The target is a DUF2808 domain-containing protein from Cyanobacteriota.

Target sequence: MINPIWRHYLLVMPIVITLVGNPTELSARPASVFIPHLERIQRNLPVGLAMRLPGQLRLGNALDIDETKLIVQVFPSETPPSLTVSLFTCDRNPYPCLVGSFSVVPTSTQSARRDLQRHQDLGDRITLTPYVQGYLLEGPLQNPSYSFSTVMWQQNEMIYTVSFPAIERQNILLMALSMAQEQPLYRRVN

Starting minibinder: DFEEFAKEFLDEEELRIFRKAFSKFYKALKKKGKLTKKEVDEFMTLFFLFKQMGPDMFEKFMKGIQ

Predicted structure:
């Protein structure tokens, strides 16, 4: 009793399984500053949120910041669900040590929707992807005036922000573009 | 006017917590009549963090740096 047709089918199946198992880490590729902290970020990410981080940290010479010495702090909340990732030059005092922040909150959050509306009404519209608009609100142009600028946008069921000193305007825009175009991070518990 | 500015962004519970958290700046404003540019920048930085973190995380963060 010989089944040569079955032997050919069995040989093909192992090759297919092997190829599927190896090639893909098309997941998010956050900037190097975040890499040591990804486990902490993903562990603290509230259930159902998709965090976005830029693929490169875009800080210009105007801030004179050593990116290798930045302190990454992670601030989760459940009321409302949110995650904020902030960069500091020191751990003692938010002013002047705060460099910038990245955040996510669900679109169901009333305060975030009000903030987004303010950005839409007063800010500059920027195309982040073919399907996603961002809104830059420049703090120095506001009353009261302040030194931070923020790009805010809705993408899917999330509202995202990126906020840095207003002098970094071009780099804020590039980071928002990167955040919107990169794959998000999801909660992981190990 | 910082109070009117804050009311555009905060619900009643957030505004109550905000007033308590920023009482130092409100007292300074009442005493001096206005804040300096650096005081306004500090205030707006902390307000921004309050909005980003939420009240609970902001209180813990502020206590941890004291």
């Amino acid at each position: 009793m010989i089944n040569p047709i079955w032997r050919h089918y069995l040989l093909v199946m192992p090759i297919v399984i092997t190829l599927v198992g190896n090639p893909t880490e098309l997941s998010a590729r956050p900037a190097s500053v975040f890499i040591p902290h990804l486990e902490r970020i993903q562990r603290n990410l509230p259930v159902g949120l998709a965090m976005r981080l830029p693929g490169q940290l875009r800080l210009g010479n105007a801030l004179d910041i050593d990116e290798t010495k930045l302190i990454v702090q992670v601030f989760p909340s459940e009321t409302p669900p949110s995650l904020t990732v902030s960069l500091f030059t020191c751990d003692r005092n938010p002013y002047p040590c705060l460099v910038g922040s990245f955040s996510v909150v669900p679109t169901s959050t009333q305060s975030a929707r009000r903030d987004l509306q303010r950005h839409q009404d007063l800010g500059d519209r920027i195309t982040l992807t073919p399907y996603v608009q961002g809104y830059l609100l420049e703090g120095p142009l506001q009353n009261p005036s302040y030194s931070f600028s923020t790009v805010m946008w809705q993408q899917n069921e999330m509202i995202y922000t990126v906020s840095f000193p207003a002098i970094e305007r071009q780099n804020i825009l590039l980071m928002a573009l990167s955040m919107a175009q990169e794959q998000p991070l999801y909660r992981r518990v190990n | 006017d910082f109070e009117e500015f804050a009311k555009e962004f905060l619900d009643e519970e957030e505004l109550r917590i905000f007033r308590k958290a920023f009482s130092k700046f409100y007292k300074a404003l009442k005493k001096k009549g206005k804040l300096t540019k650096k005081e306004v920048d500090e205030f707006m930085t902390l307000f921004f963090l309050f909005k980003q973190m939420g009240p609970d995380m902001f209180e813990k963060f502020m206590k941890g740096i004291q």

All structures and outcomes described here are computed predictions, and none has been checked by experiment.

The first trial combined L10F in a loop, E14D in helix 2 and T45G in helix 3, and was predicted to bind worse than the starting design, which remained the incumbent. Binder Leu10 and Glu14 had only grazed target Arg114, whereas Thr45 had rested against target Leu98. The variant could not be placed reliably on the target. Glycine may have cost both packing and helix stability, but its effect was not isolated.

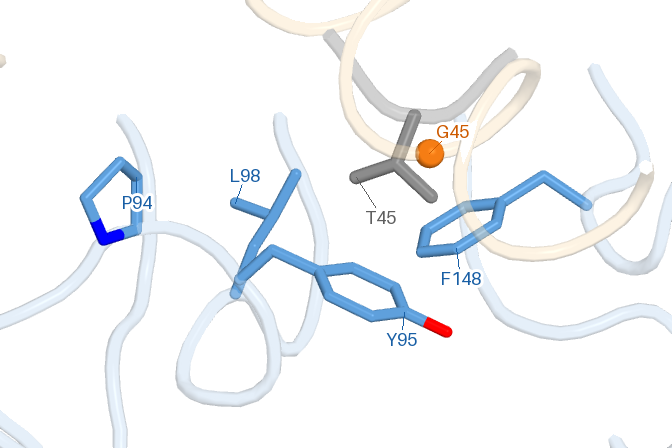
T45G, with the old side chain in gray, the new residue in orange and target Pro94, Tyr95, Leu98 and Phe148 in blue. Only one of the repeated predictions is pictured each time, with dashes for its possible hydrogen bonds; the text counts only contacts that most of the models share.

With M44Q in helix 3, predicted affinity increased greatly, and this variant became the incumbent. The methionine had simply packed against target Tyr146. Glutamine kept that contact and added hydrogen bonds to the backbone of target Ser145 and Ser147. An amide of similar reach probably suited this loop because it could satisfy exposed peptide groups while still lying against the ring.

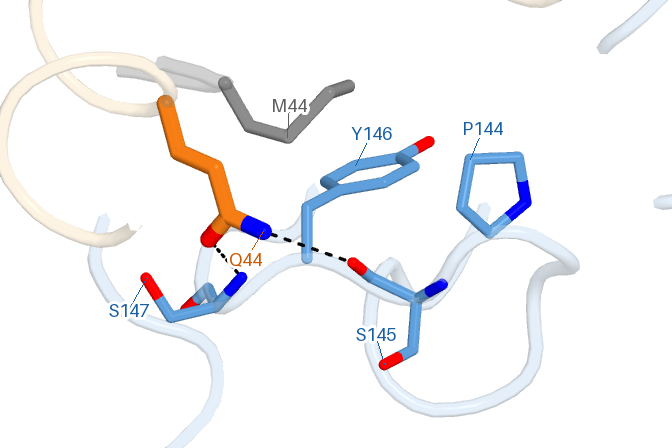
M44Q beside target Pro144, Ser145, Tyr146 and Ser147.

F48E, one helical turn further along, was favored by the calculation and carried forward. The phenylalanine had lain against target Tyr146 and Phe148. Glutamate still touched Phe148, and it formed hydrogen bonds with target Tyr146 and Ser163. Although this patch is aromatic, it also offers hydroxyl groups, and pairing them with an acceptor apparently outweighed the loss of a ring.

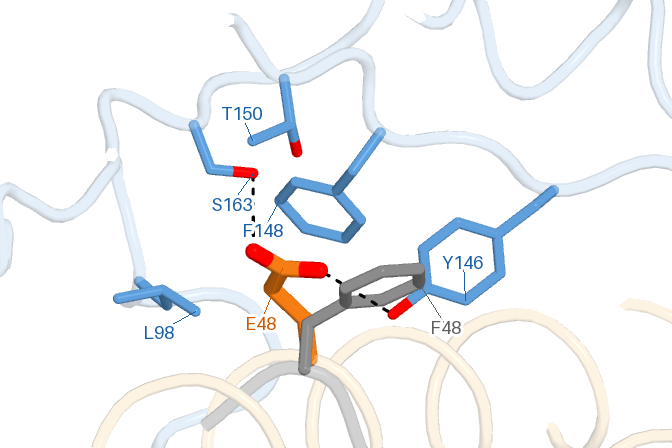
F48E among target Leu98, Tyr146, Phe148, Thr150 and Ser163.

E8Q in helix 1 left predicted affinity essentially unchanged, so the incumbent stood. The glutamate had made only glancing contact with target Arg118. Glutamine packed against that arginine and hydrogen-bonded both to it and to the backbone of target Pro144. Giving up a negative charge near the arginine may have offset the new bonds.

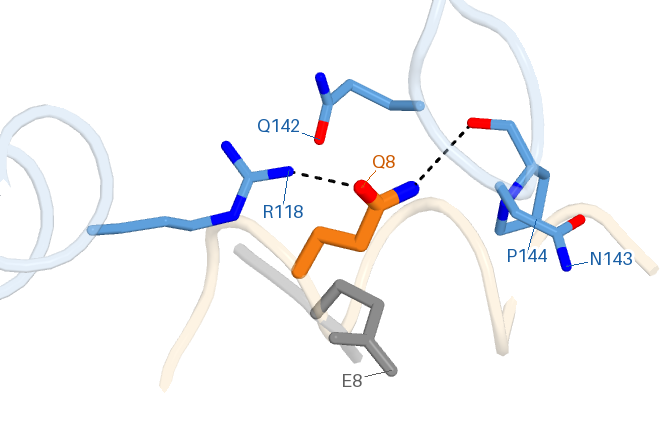
E8Q with target Arg118, Gln142, Asn143 and Pro144.

The replacement D41W in helix 3 was predicted to be damaging and was dropped. The aspartate had sat against target Tyr95, whereas tryptophan lay on target Phe148. Binder Lys38 also lost Tyr95, and binder Thr45 and Leu46 lost target Pro94. Other residues picked up Tyr95, but the bulky indole seems to have unsettled the packing along this loop.

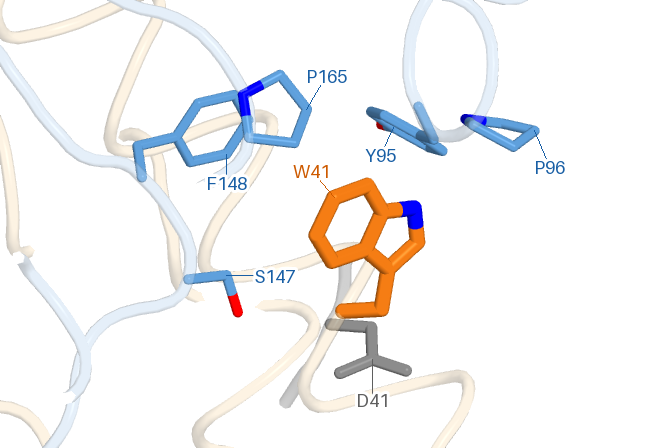
D41W near target Tyr95, Pro96, Ser147, Phe148 and Pro165.

The next trial joined F5L and E8Q in helix 1 with Y61's introduction, F61Y, in helix 4. It was predicted to bind better and became the incumbent. Binder Leu5 kept the phenylalanine's contacts with target Pro144 and Tyr146, and neighboring Glu4 now reached Pro144. Binder Gln8 engaged target Arg118 and the backbone of Asn143 and Pro144, while binder Tyr61 retained target Phe75 and Pro94 but lost Phe88. Since E8Q alone had been neutral, the gain presumably required at least one of the other replacements.

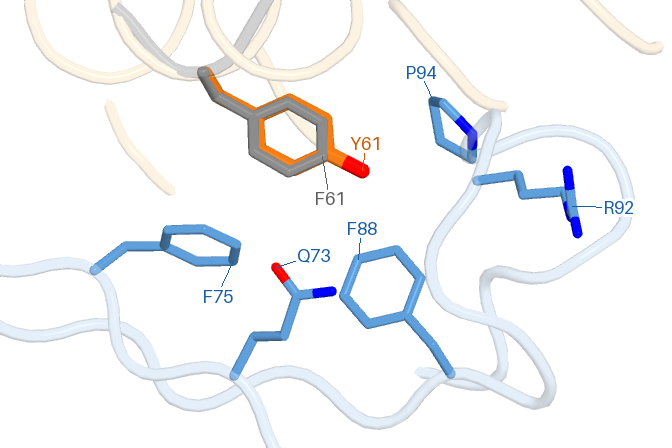
F61Y with target Gln73, Phe75, Phe88, Arg92 and Pro94.

Predicted affinity decreased with E42D in helix 3, which was not kept. Both acids packed against target Tyr95, but with the shorter one, binder Asp41 lost Tyr95, binder Thr45 lost target Pro94, and binder Gln44 lost its bond to target Ser145. The extra methylene of glutamate may have helped seat the helix.

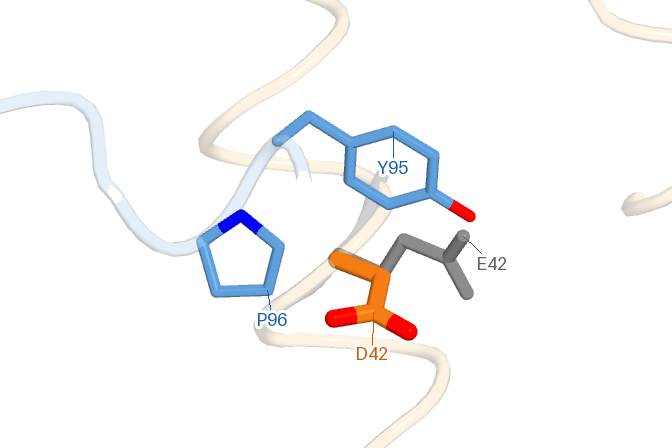
E42D next to target Tyr95 and Pro96.

Together, T45I and Q52S in helix 3 and I65L in helix 4 were predicted to be tolerated, without displacing the incumbent. Binder Ile45 added target Phe148 to the threonine's contacts, and binder Leu65 stayed on target Pro94. Serine at position 52 kept the main-chain bond to target Thr84 but gave up glutamine's packing on target Ser101 and its hydrogen bond to Thr161. Gains and losses may have cancelled.

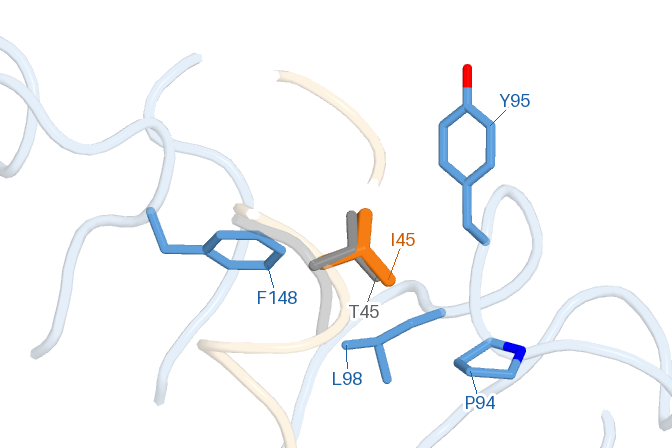
T45I among target Pro94, Tyr95, Leu98 and Phe148.

The calculation was indifferent to D41E in helix 3, and Asp41 stayed. Glutamate preserved the packing on target Tyr95 and added a hydrogen bond to it, perhaps worth little once the longer, more flexible side chain had to be held in place.

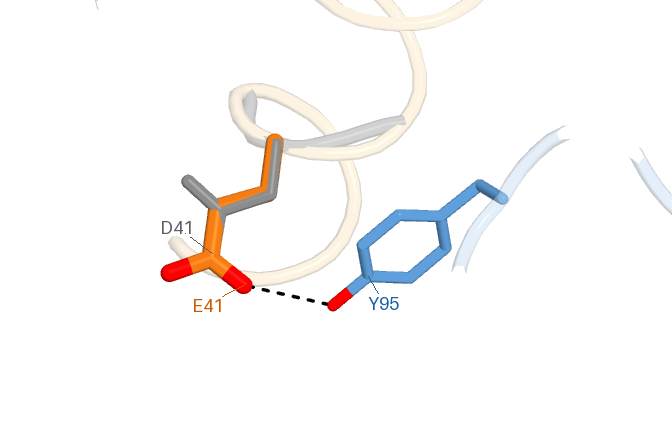
D41E beside target Tyr95.

Q66K, at the binder's C-terminus, made no appreciable difference to predicted affinity and was not adopted. Neither side chain held a lasting contact with the target, so the added charge presumably had nothing to act on.

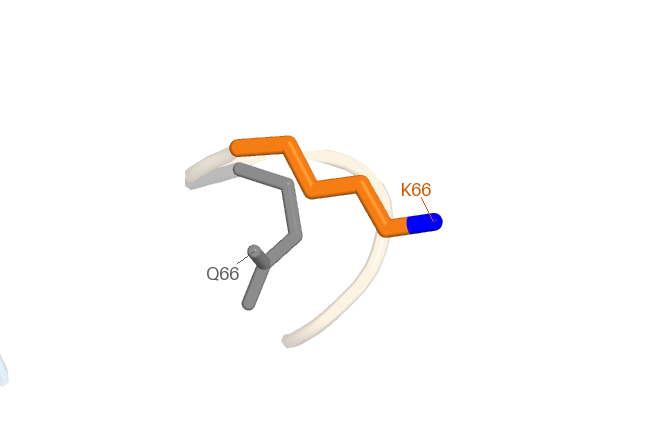
Q66K, with no target residue near enough to be drawn.

A trial combining D41E, F47V and Q52S, all in helix 3, was predicted to bind far worse and was discarded. Binder position 41 left target Tyr95 and only brushed Ser147, binder Val47 still met target Tyr146, and Ser52 again lacked the glutamine's side-chain contacts. The binder shifted, pulling its Leu5 off target Pro144 and Tyr146 and bringing its Phe9 onto that loop. The other replacements had appeared in neutral trials, which casts suspicion on the smaller side chain of F47V, although the combination could equally be responsible.

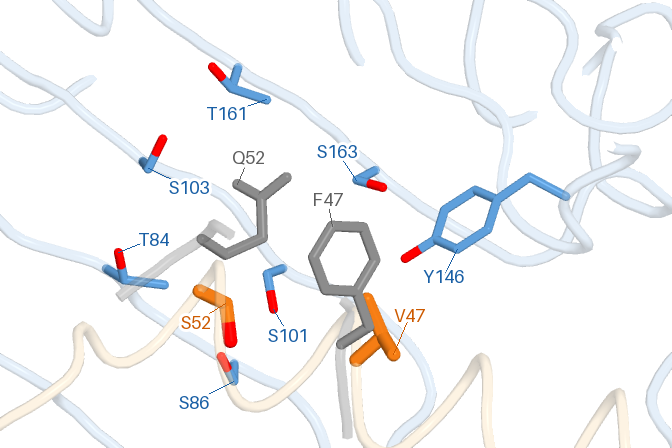
Q52S and F47V with target Thr84, Ser101, Ser103, Tyr146 and Thr161.

E48I and L49E in helix 3, made with I65F in helix 4, were strongly disfavored by the calculation, and the incumbent held. No trustworthy arrangement of the complex emerged, leaving only the old contacts as a guide. Isoleucine could not reproduce the side-chain hydrogen bonds from binder Glu48 to target Tyr146 and Ser163. A charge replaced binder Leu49, which had nestled against the nonpolar target residues Phe88, Pro94 and Leu98, and a larger ring replaced binder Ile65 on Pro94. Any of these could have contributed.

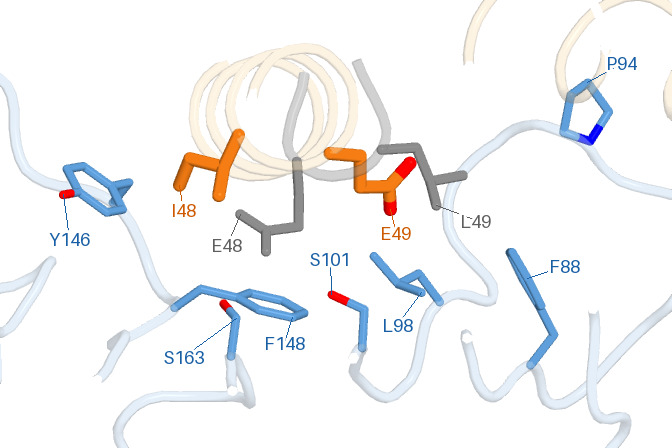
E48I and L49E with target Phe88, Pro94, Leu98, Tyr146, Phe148 and Ser163.

E42N in helix 3 lowered predicted affinity and was set aside. Asparagine still touched target Tyr95, but binder Asp41 and Thr45 lost that ring, and Thr45 also lost target Pro94. Because the charged aspartate had been disfavored too, side-chain length is a likelier common explanation than charge.

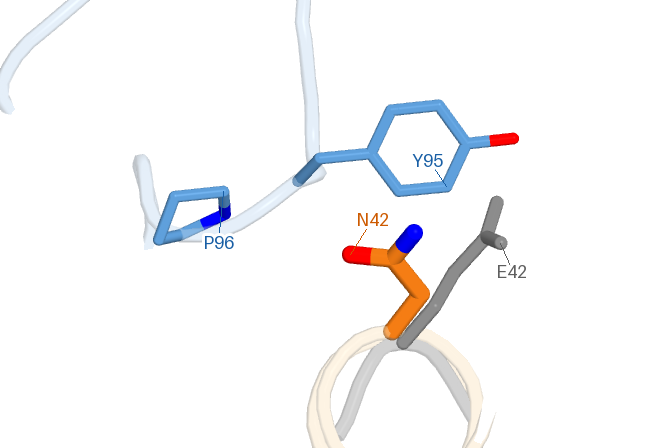
E42N next to target Tyr95 and Pro96.

Q8N in helix 1 was predicted to bind about as well as the incumbent, which kept Gln8. The shorter amide still packed on target Arg118 and bonded to the backbone of target Asn143. It lost the side-chain hydrogen bonds to Arg118 and target Pro144, suggesting that these contributed little.

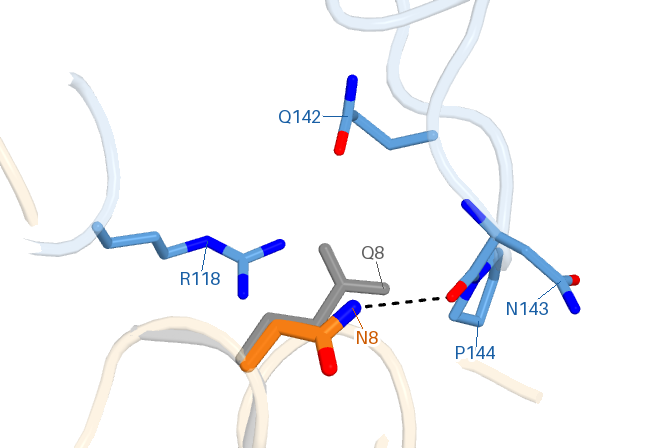
Q8N with target Arg118, Gln142, Asn143 and Pro144.

Q44N in helix 3 was predicted to be neutral, and Gln44 remained. Asparagine lost the hydrogen bonds to target Ser145 and Ser147, but it packed on Tyr146 and Ser147 and bonded to Tyr146 through its own backbone. The earlier advantage over methionine may therefore reflect a polar amide suiting this loop more than any particular hydrogen bond.

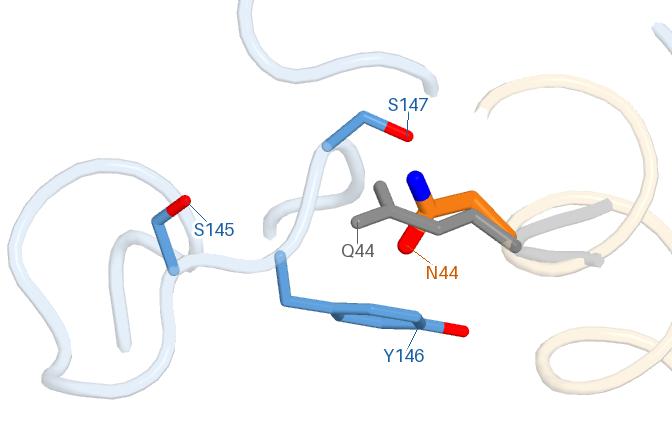
Q44N beside target Ser145, Tyr146 and Ser147.

The best design overall carried F5L, E8Q, M44Q, F48E and F61Y. It was predicted to bind far better than the starting design, and its interface was modelled with confidence.

Final sequence: DFEELAKQFLDEEELRIFRKAFSKFYKALKKKGKLTKKEVDEFQTLFELFKQMGPDMFEKYMKGIQ

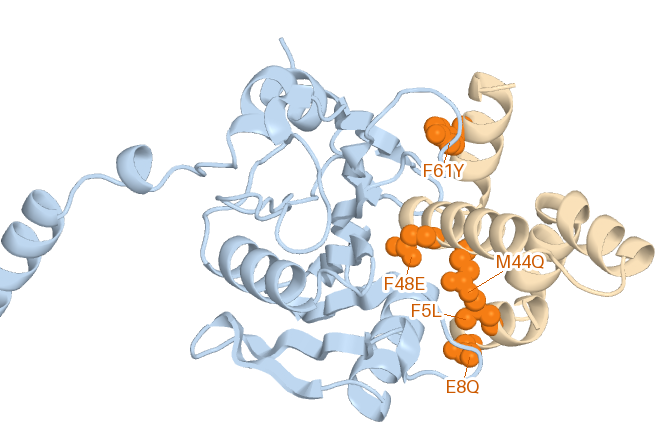
The whole final complex, with the target in pale blue, the binder in pale orange and the side chains that differ from the start as orange spheres.

Against this target, the predictions favor a binder whose helix 3 carries the interface with both polar and nonpolar side chains. The clearest preferences are an amide at binder position 44, facing the target loop from Ser145 to Ser147, and glutamate at 48, reaching target Tyr146 and Ser163. Position 42 favors a full-length glutamate against target Tyr95, and 41 accepts either acid. The best design also kept Leu49 on the nonpolar patch around target Pro94, Phe47 on target Tyr146 and Gln52 near target Thr161, although none was varied alone. On the flanks, binder Leu5 and an amide at 8 suit the region around target Pro144, while binder Tyr61 and Ile65 cover target Phe75 and Pro94. The predictions argue against tryptophan at 41 and shorter side chains at 42 and, on evidence from combined replacements only, against glycine at 45, valine at 47, isoleucine at 48 and glutamate at 49.